# Side-chain swaps in a minibinder for a PqqD family chaperone

The target is a lasso peptide biosynthesis PqqD family chaperone from Actinomycetes.

Target sequence: MIVRLRSTVTIADTEDGVVLLDRRTGRYFQLNVTGSQILRTLLDGSTIDAAVTALTASHGIGQDRARADVGKLIDRLSRARLVAVS

Starting minibinder: PIEREIERFIERARRHRRRPDDGEKLGELTPALLRELEAIVRRLLPPGASPEEFERGIAEILARV

The two are predicted to dock like this:
């Protein structure tokens, strides 16, 4: 599975996380530190399993919870048309 | 005066925002609000600011929404 920003979407670090903005539609999504970590890991080309492992290591949560969080984030961003999943 | 413009922008943008779960927010700016945000950030930044600085300025204000 490959996750990419859609072509009209910009990403910028903020003090507390990351913001995605699609200037064509005006849609934006603010991610906290945890969500930022997930997204940047996936954008680097890492697998879902690698993103889940990194999240469990960084935030001390169980693998089932980390996998659910990764899936929810991908679903939310895809439904908002901020990322493309292939 | 620019600070008050930012605060008023944030208030208007919040009317279109979904309430966050765990600090994540989804929203949508009308074309007018997006133009207003871009104009505010242009005035905050020095002449010659990079595209990256502009994008960060946009993102920092949106993070406050």
């Amino acid at each position: 599975m490959i996750v990419r920003l859609r072509s009209t979407v910009t990403i910028a670090d903020t003090e507390d996380g990351v913001v995605l903005l699609d200037r064509r539609t005006g849609r934006y999504f603010q991610l906290n530190v945890t969500g930022s970590q997930i997204l940047r890991t996936l954008l680097d080309g890492s697998t879902i399993d690698a993103a889940v492992t990194a999240l469990t290591a960084s935030h001390g949560i169980g693998q089932d919870r980390a996998r659910a969080d990764v899936g929810k984030l991908i679903d939310r961003l895809s439904r908002a048309r901020l990322v493309a999943v292939s | 005066p620019i600070e008050r413009e930012i605060e008023r922008f944030i208030e208007r943008a919040r009317r279109h925002r979904r309430r966050p779960d765990d600090g994540e927010k989804l929203g949508e700016l009308t074309p007018a609000l997006l133009r207003e945000l871009e104009a505010i950030v242009r005035r905050l930044l020095p002449p010659g600011a990079s595209p990256e600085e502009f994008e960060r300025g946009i993102a920092e204000i949106l993070a406050r929404v």

All structures and effects described here come from computation, and none has been measured experimentally.

## Trial 1: p.Asp21Glu + p.Leu29Ser

With p.Asp21Glu + p.Leu29Ser, predicted affinity decreases sharply. In the starting design, binder Asp21 forms a salt bridge with target Arg76, while binder Leu29 hydrogen-bonds backbone to backbone with target Gly26 and rests against target Tyr28. The variant cannot be placed reliably, so its contacts are unknown. Serine may be too small and polar to cover Tyr28, though neither swap is isolated. The starting design remains the current lead.

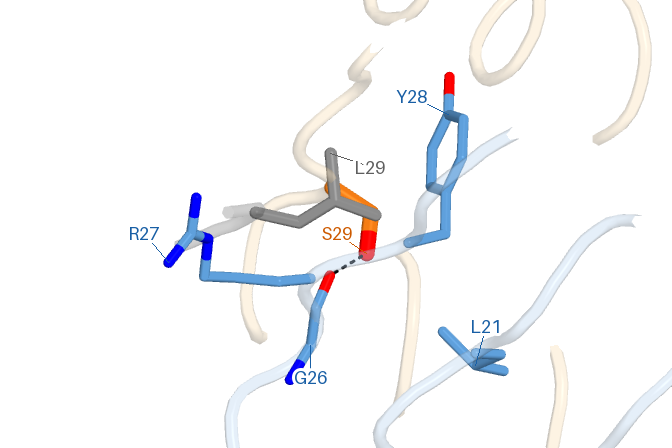
Swap p.Leu29Ser near target Gly26 and Tyr28, with the old side chain gray, the new one orange and target residues blue. Throughout, dashed lines are the polar contacts of just the one model drawn; the text counts only contacts that most of the models share.

## Trial 2: p.Ile58Met + p.Ala63Arg

The pair p.Ile58Met + p.Ala63Arg is expected to enhance affinity and becomes the current lead. Both sit in the binder's third helix. Ile58 only grazes target Leu21 and Arg23, whereas the longer, flexible methionine packs against them. Arg63 keeps alanine's contacts with target Thr14 and Gln30 and adds salt bridges to target Glu15 and Asp16. Closer packing, charge pairing or both could explain the gain.

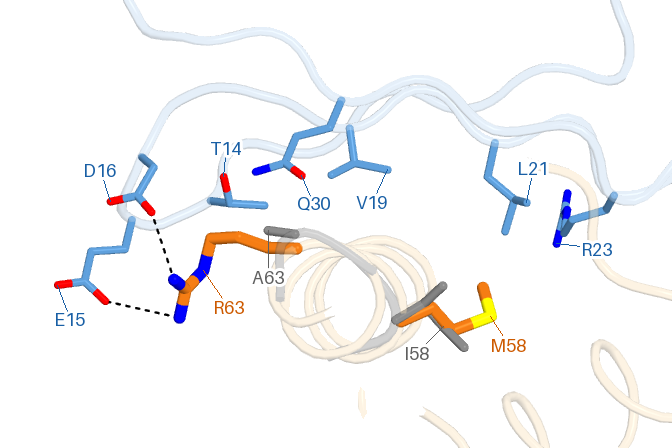
Swaps p.Ile58Met and p.Ala63Arg with target Leu21, Arg23, Glu15 and Asp16.

## Trial 3: p.Glu60Arg

The swap p.Glu60Arg is predicted to be tolerated, without displacing the current lead. In the third helix, binder Glu60 lies against target Thr14 and hydrogen-bonds to the backbone of target Glu15; arginine merely brushes Thr14. Binder Arg63 trades its salt bridges for hydrogen bonds to the target backbone, which may compensate.

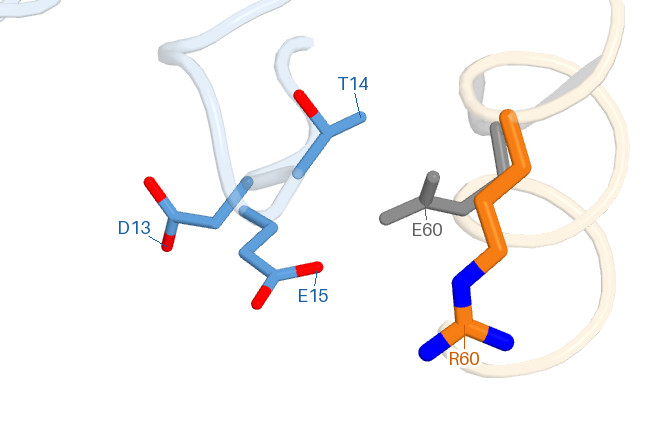
Swap p.Glu60Arg beside target Thr14 and Glu15.

## Trial 4: p.Glu24Leu + p.Leu34Ile

The p.Glu24Leu + p.Leu34Ile variant is expected to be a much weaker binder. On the binder's second strand, Leu24 still contacts target Phe29 and Leu31 but cannot form glutamate's salt bridge with target Arg76. In the second helix, binder residue 34 shifts from target Arg23 to target Gly26. Either the lost charge or the altered packing could be responsible.

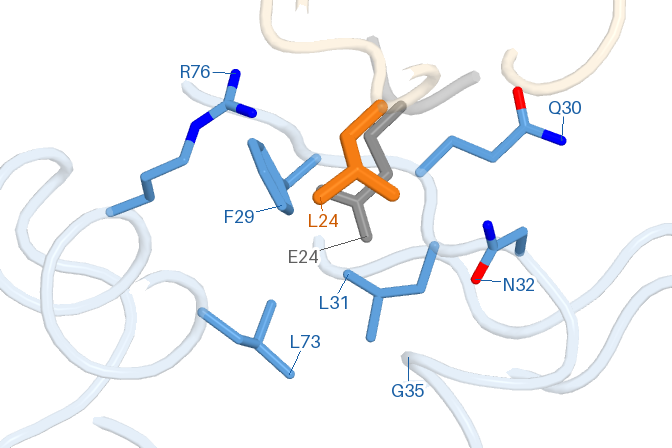
Swap p.Glu24Leu among target Phe29, Leu31 and Arg76.

## Trial 5: p.Leu29Phe

On its own, p.Leu29Phe is predicted to be severely damaging. This binder loop residue keeps its backbone hydrogen bond to target Gly26 and its contact with target Tyr28, but no longer packs against Gly26. That modest difference hardly explains the drop. Together with the serine variant, it suggests a site that needs leucine's particular size and shape.

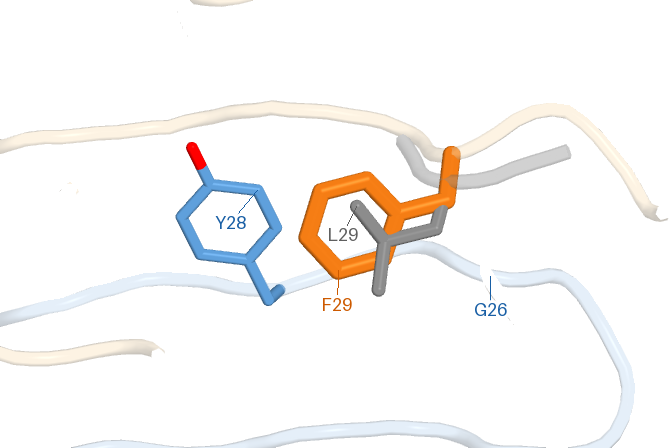
Swap p.Leu29Phe next to target Gly26 and Tyr28.

## Trial 6: p.Asp22Met

The swap p.Asp22Met is expected to reduce affinity greatly. In the current lead, binder loop residue Asp22 forms a salt bridge with target Arg76. Methionine scarcely reaches that arginine, and binder Glu24 loses contact with target Leu31. A hydrophobic side chain may suit this polar loop poorly.

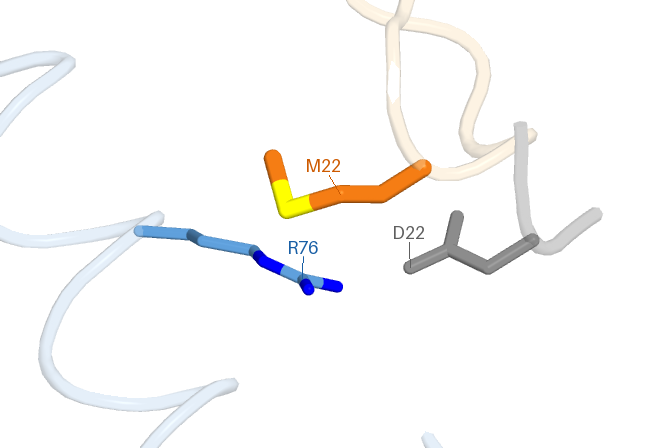
Swap p.Asp22Met near target Arg76, with the old binder laid onto the new pose.

## Trial 7: p.Glu60Lys

Predicted affinity holds steady with p.Glu60Lys, and the current lead stays. Like arginine, lysine gives up the hydrogen bond to target Glu15 and makes only glancing contact with target Thr14. Binder Arg63 again loses its salt bridges, while new contacts form with target Gln30 and Asn32. Those salt bridges therefore appear replaceable.

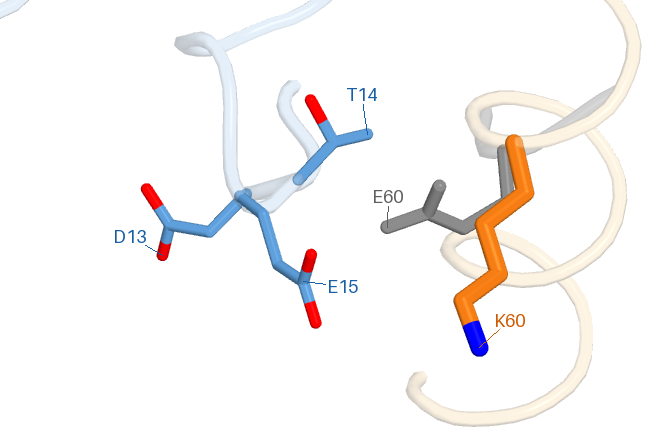
Swap p.Glu60Lys beside target Thr14 and Glu15.

## Trial 8: p.Asp22Glu

In silico, p.Asp22Glu performs on a par with the current lead and is not kept. Binder Glu22 loses the salt bridge to target Arg76 and finds no lasting partner. The methionine penalty thus probably reflects something other than that bridge, perhaps the loss of polarity.

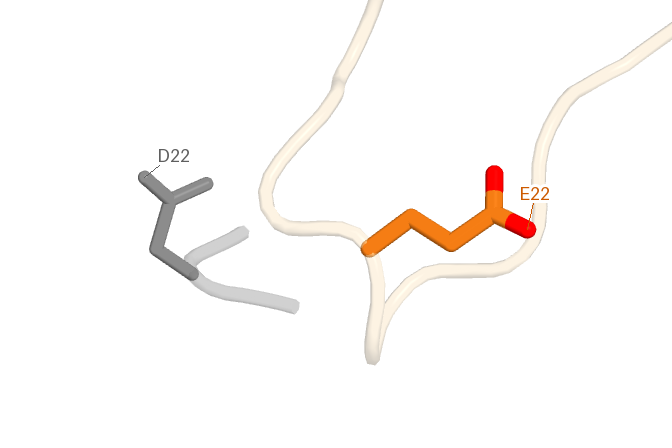
Swap p.Asp22Glu, with the old binder laid onto the new pose and no target residue close enough to draw.

## Trial 9: p.Lys25Ser + p.Glu38Asp

Together, p.Lys25Ser + p.Glu38Asp are predicted to be tolerated, so the current lead stands. On the binder's second strand, Ser25 loses lysine's packing against target Gln30 but preserves the backbone pairing. In the second helix, Asp38 forms a salt bridge with target Arg23, which Glu38 hardly contacts in the current lead. The effects may cancel, or both may be small.

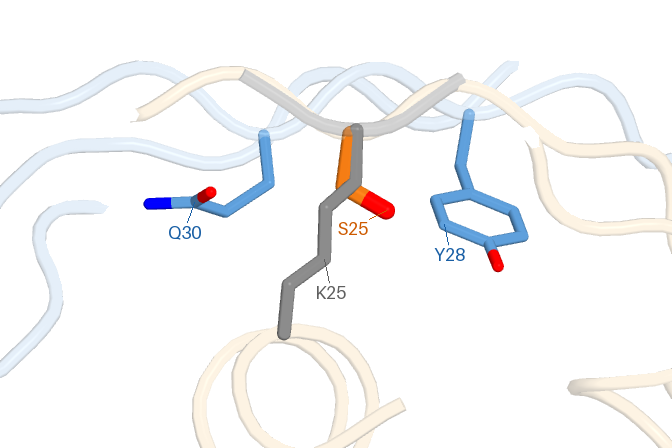
Swap p.Lys25Ser near target Tyr28 and Gln30.

## Trial 10: p.Glu28Lys

The p.Glu28Lys variant is expected to be a weaker binder. Binder Glu28, on the second strand, lies against target Arg27. Lysine keeps that contact but brings two positive charges together, making repulsion the likely cause.

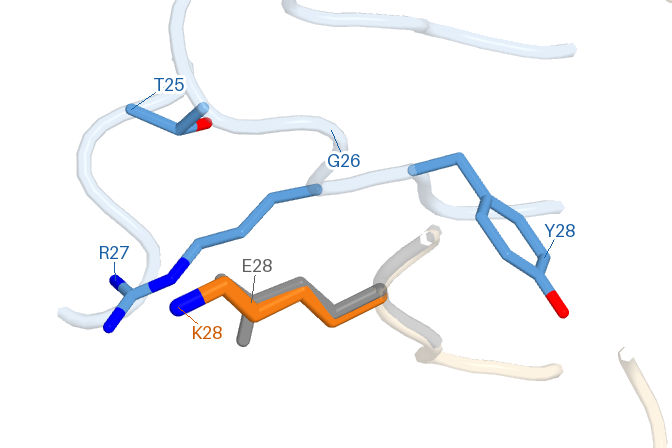
Swap p.Glu28Lys facing target Arg27.

## Trial 11: p.Glu55Leu

No appreciable change in affinity is predicted for p.Glu55Leu, which is not carried forward. Glutamate and leucine both pack against target Thr10 from the binder's third helix, so this contact seems not to need a charge.

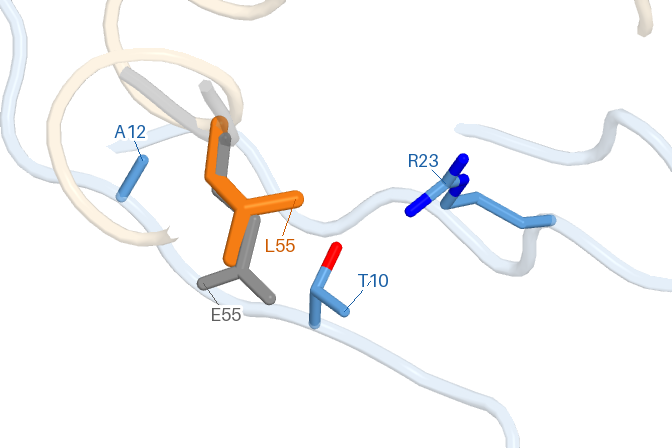
Swap p.Glu55Leu near target Thr10, Ala12 and Arg23.

## Trial 12: p.Glu55Gln + p.Val65Leu

The combination p.Glu55Gln + p.Val65Leu underperforms badly in silico. Binder Gln55 hydrogen-bonds to target Thr10, and Leu65, at the binder's C-terminus, packs against target Tyr28, which valine only skims. However, binder Met58, Ala59 and Glu60 lose their packing against target Leu21, Val19 and Thr14, respectively, suggesting a displaced third helix. Since position 55 accepts leucine, the bulkier terminus is the likelier cause, though it is not tested alone.

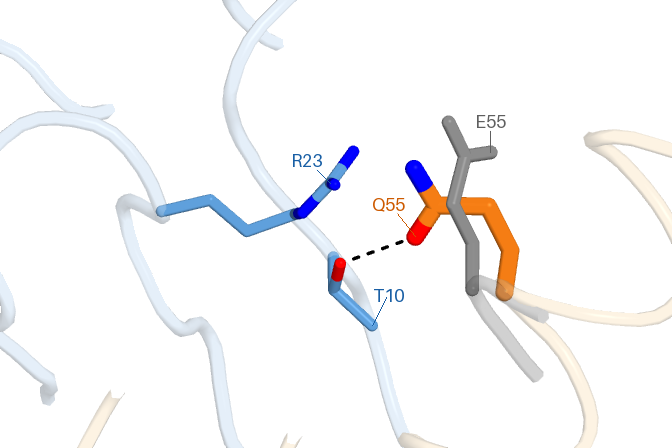
Swap p.Glu55Gln near target Thr10 and Arg23, with the old binder laid onto the new pose.

## Trial 13: p.Lys25Arg + p.Glu28Arg

Predicted affinity decreases with p.Lys25Arg + p.Glu28Arg. Binder Arg25 keeps the backbone pairing with target Gln30 and replaces lysine's packing with a hydrogen bond. Binder Arg28 gains contact with target Gly26 but puts a positive charge beside target Arg27. The parallel with p.Glu28Lys points to repulsion again.

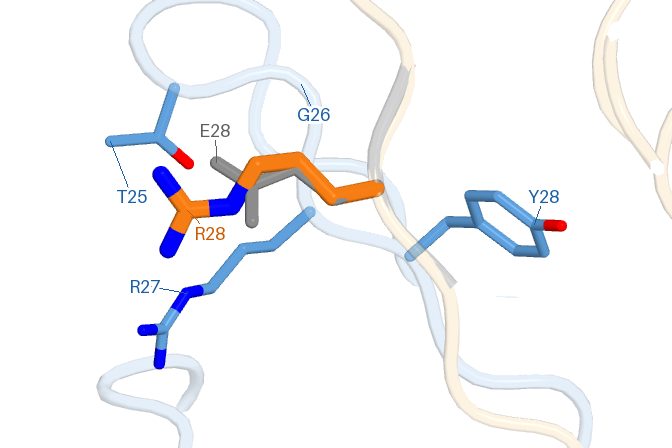
Swap p.Glu28Arg near target Gly26 and Arg27.

## Trial 14: p.Asp22Asn + p.Glu60Met

The pair p.Asp22Asn + p.Glu60Met is expected to leave affinity about the same and is set aside. Binder Asn22 lacks the salt bridge to target Arg76 but makes a backbone hydrogen bond with target Asn32. Binder Met60 stays against target Thr14 without bonding to target Glu15. This fits a need for polarity rather than charge at 22, and a permissive position 60.

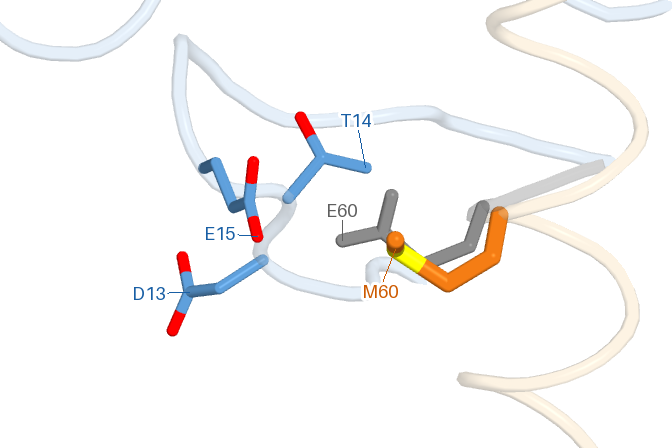
Swap p.Glu60Met beside target Thr14 and Glu15.

## Trial 15: p.Arg17Tyr + p.Leu29Val

The swaps p.Arg17Tyr + p.Leu29Val are predicted to be damaging. On the binder's first strand, Arg17 lightly touches target Tyr28, and tyrosine makes no consistent target contact. Binder Val29 holds on to target Gly26 but loses Tyr28. Valine is probably too short, although the swap at 17 may contribute.

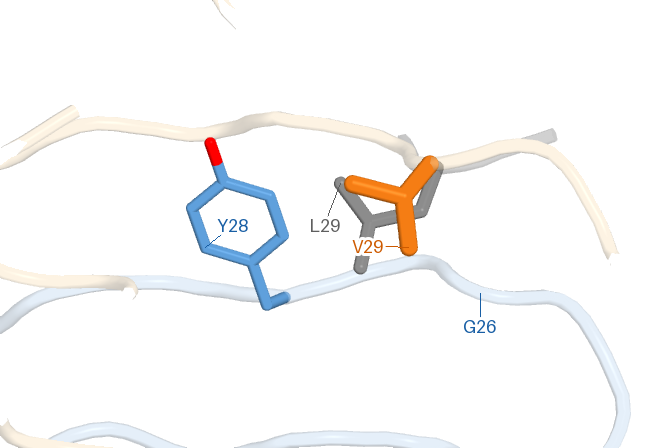
Swap p.Leu29Val next to target Gly26 and Tyr28.

## Trial 16: p.Arg56Pro + p.Ala59Glu

A steep loss of affinity is expected from p.Arg56Pro + p.Ala59Glu. In the current lead, binder Arg56 just grazes target Ala12 and Asp13, while binder Ala59 sits against target Val19. The variant yields no trustworthy pose. Proline could disrupt the third helix, and glutamate could force a bulky charge against the valine; either might suffice.

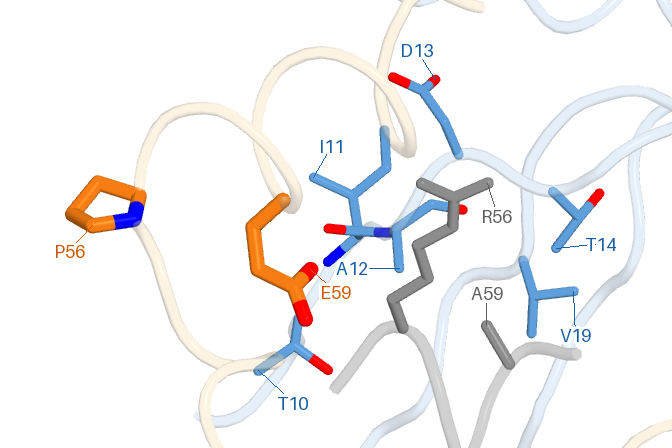
Swaps p.Arg56Pro and p.Ala59Glu near target Ala12, Asp13 and Val19, with the variant laid onto the earlier design's pose.

## Trial 17: p.Pro20Leu

The p.Pro20Leu variant outperforms the current lead in silico and takes its place. On the binder's first strand, Pro20 has no stable contact with the target, whereas leucine reaches target Phe29 and Arg76. Binder Asp22 and Glu24 also gain hydrogen bonds with target Asn32. Covering the aromatic ring and the arginine's aliphatic stem plausibly explains the benefit.

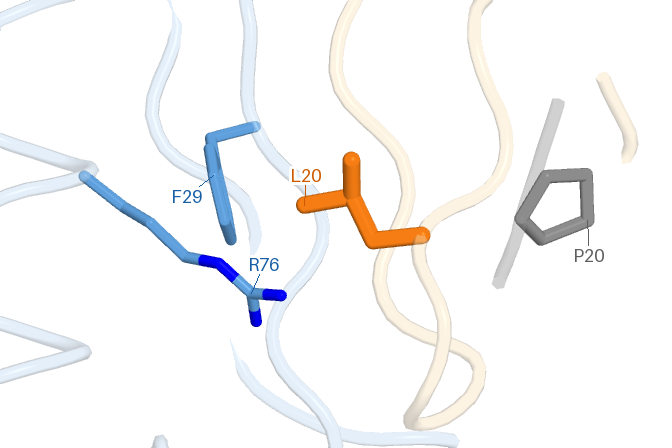
Swap p.Pro20Leu against target Phe29 and Arg76.

## Trial 18: p.Glu24His + p.Leu62Met

With p.Glu24His + p.Leu62Met, the design is expected to be a weaker binder. Binder His24 retains glutamate's contacts with target Phe29, Leu31 and Asn32, but not its salt bridge to target Arg76. In the third helix, Leu62 spans target Val19, Leu21 and Tyr28, while methionine keeps only Tyr28. Binder Leu20 also leaves Phe29, and binder Asp21 loses its bridge to Arg76. The cost cannot be assigned to either swap.

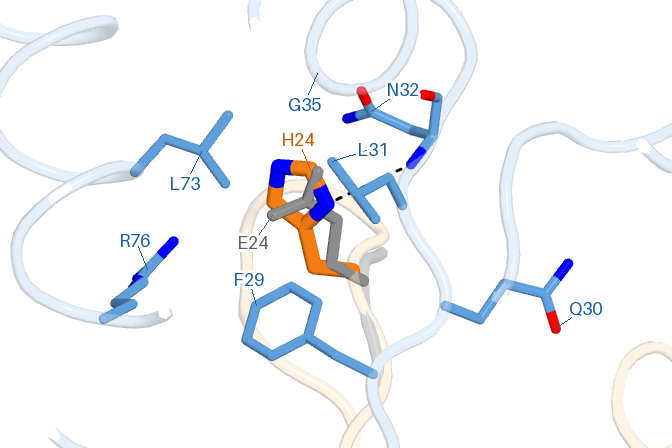
Swap p.Glu24His among target Phe29, Leu31, Asn32 and Arg76.

## Trial 19: p.Asp21Glu + p.Leu26Met

Predicted affinity is essentially unchanged by p.Asp21Glu + p.Leu26Met, so the current lead is retained. Binder Glu21 preserves aspartate's salt bridges to target Lys72 and Arg76, and Met26, on the second strand, covers target Phe29 as leucine does. Binder Asp22 and Glu24 lose their bridges to Arg76, so neither bridge seems essential. Tolerance of Glu21 here also casts suspicion on Ser29 in the first trial.

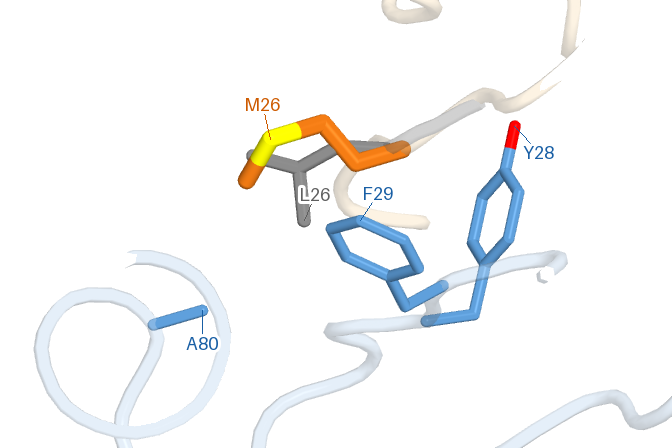
Swap p.Leu26Met near target Tyr28, Phe29 and Ala80.

## The final design

The best design carries p.Pro20Leu + p.Ile58Met + p.Ala63Arg. It is expected to be a much stronger binder than the starting design, and its interface is modelled with confidence.

Final sequence: PIEREIERFIERARRHRRRLDDGEKLGELTPALLRELEAIVRRLLPPGASPEEFERGMAEILRRV

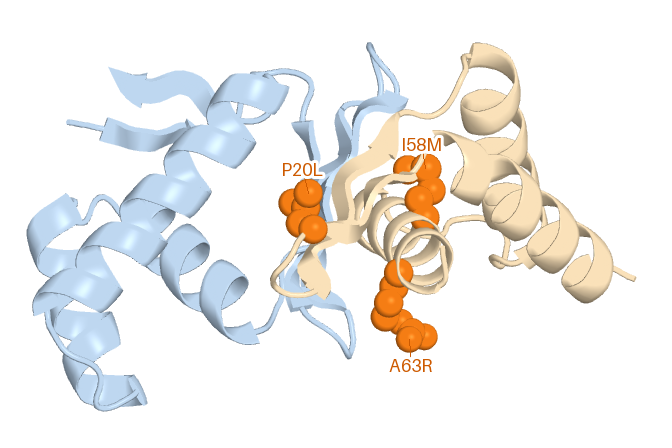
The whole final complex, with the target pale blue, the binder pale orange and the side chains that differ from the start shown as orange spheres.

## What this target wants from a binder

The predictions favor a binder whose residues 25, 27 and 29 pair backbones with target Gln30, Tyr28 and Gly26, flanked by well-fitted hydrophobic side chains. Target Phe29 is covered by leucine at binder position 20 and leucine or methionine at 26. Binder position 29 does best with leucine, as every replacement tried appears in a design with lower predicted affinity.

Along the binder's third helix, the predictions favor Met58, a small Ala59 and Leu62 over target Val19, Leu21 and Tyr28, with Arg63 near target Asp16. Met58 and Arg63 are supported only as a pair. Binder positions 55 and 60 accept both charged and hydrophobic residues.

Near target Lys72 and Arg76, the modelled preference is for an acidic binder segment, with aspartate or glutamate at 21, a polar residue at 22 and probably glutamate at 24, although individual salt bridges can be spared. Binder Glu28 complements target Arg27.

The clearest things to avoid are a positive charge at binder position 28, methionine at 22 and phenylalanine at 29. Paired swaps also argue, less directly, against isoleucine at 34, proline at 56, glutamate at 59, methionine at 62 and a larger residue at 65.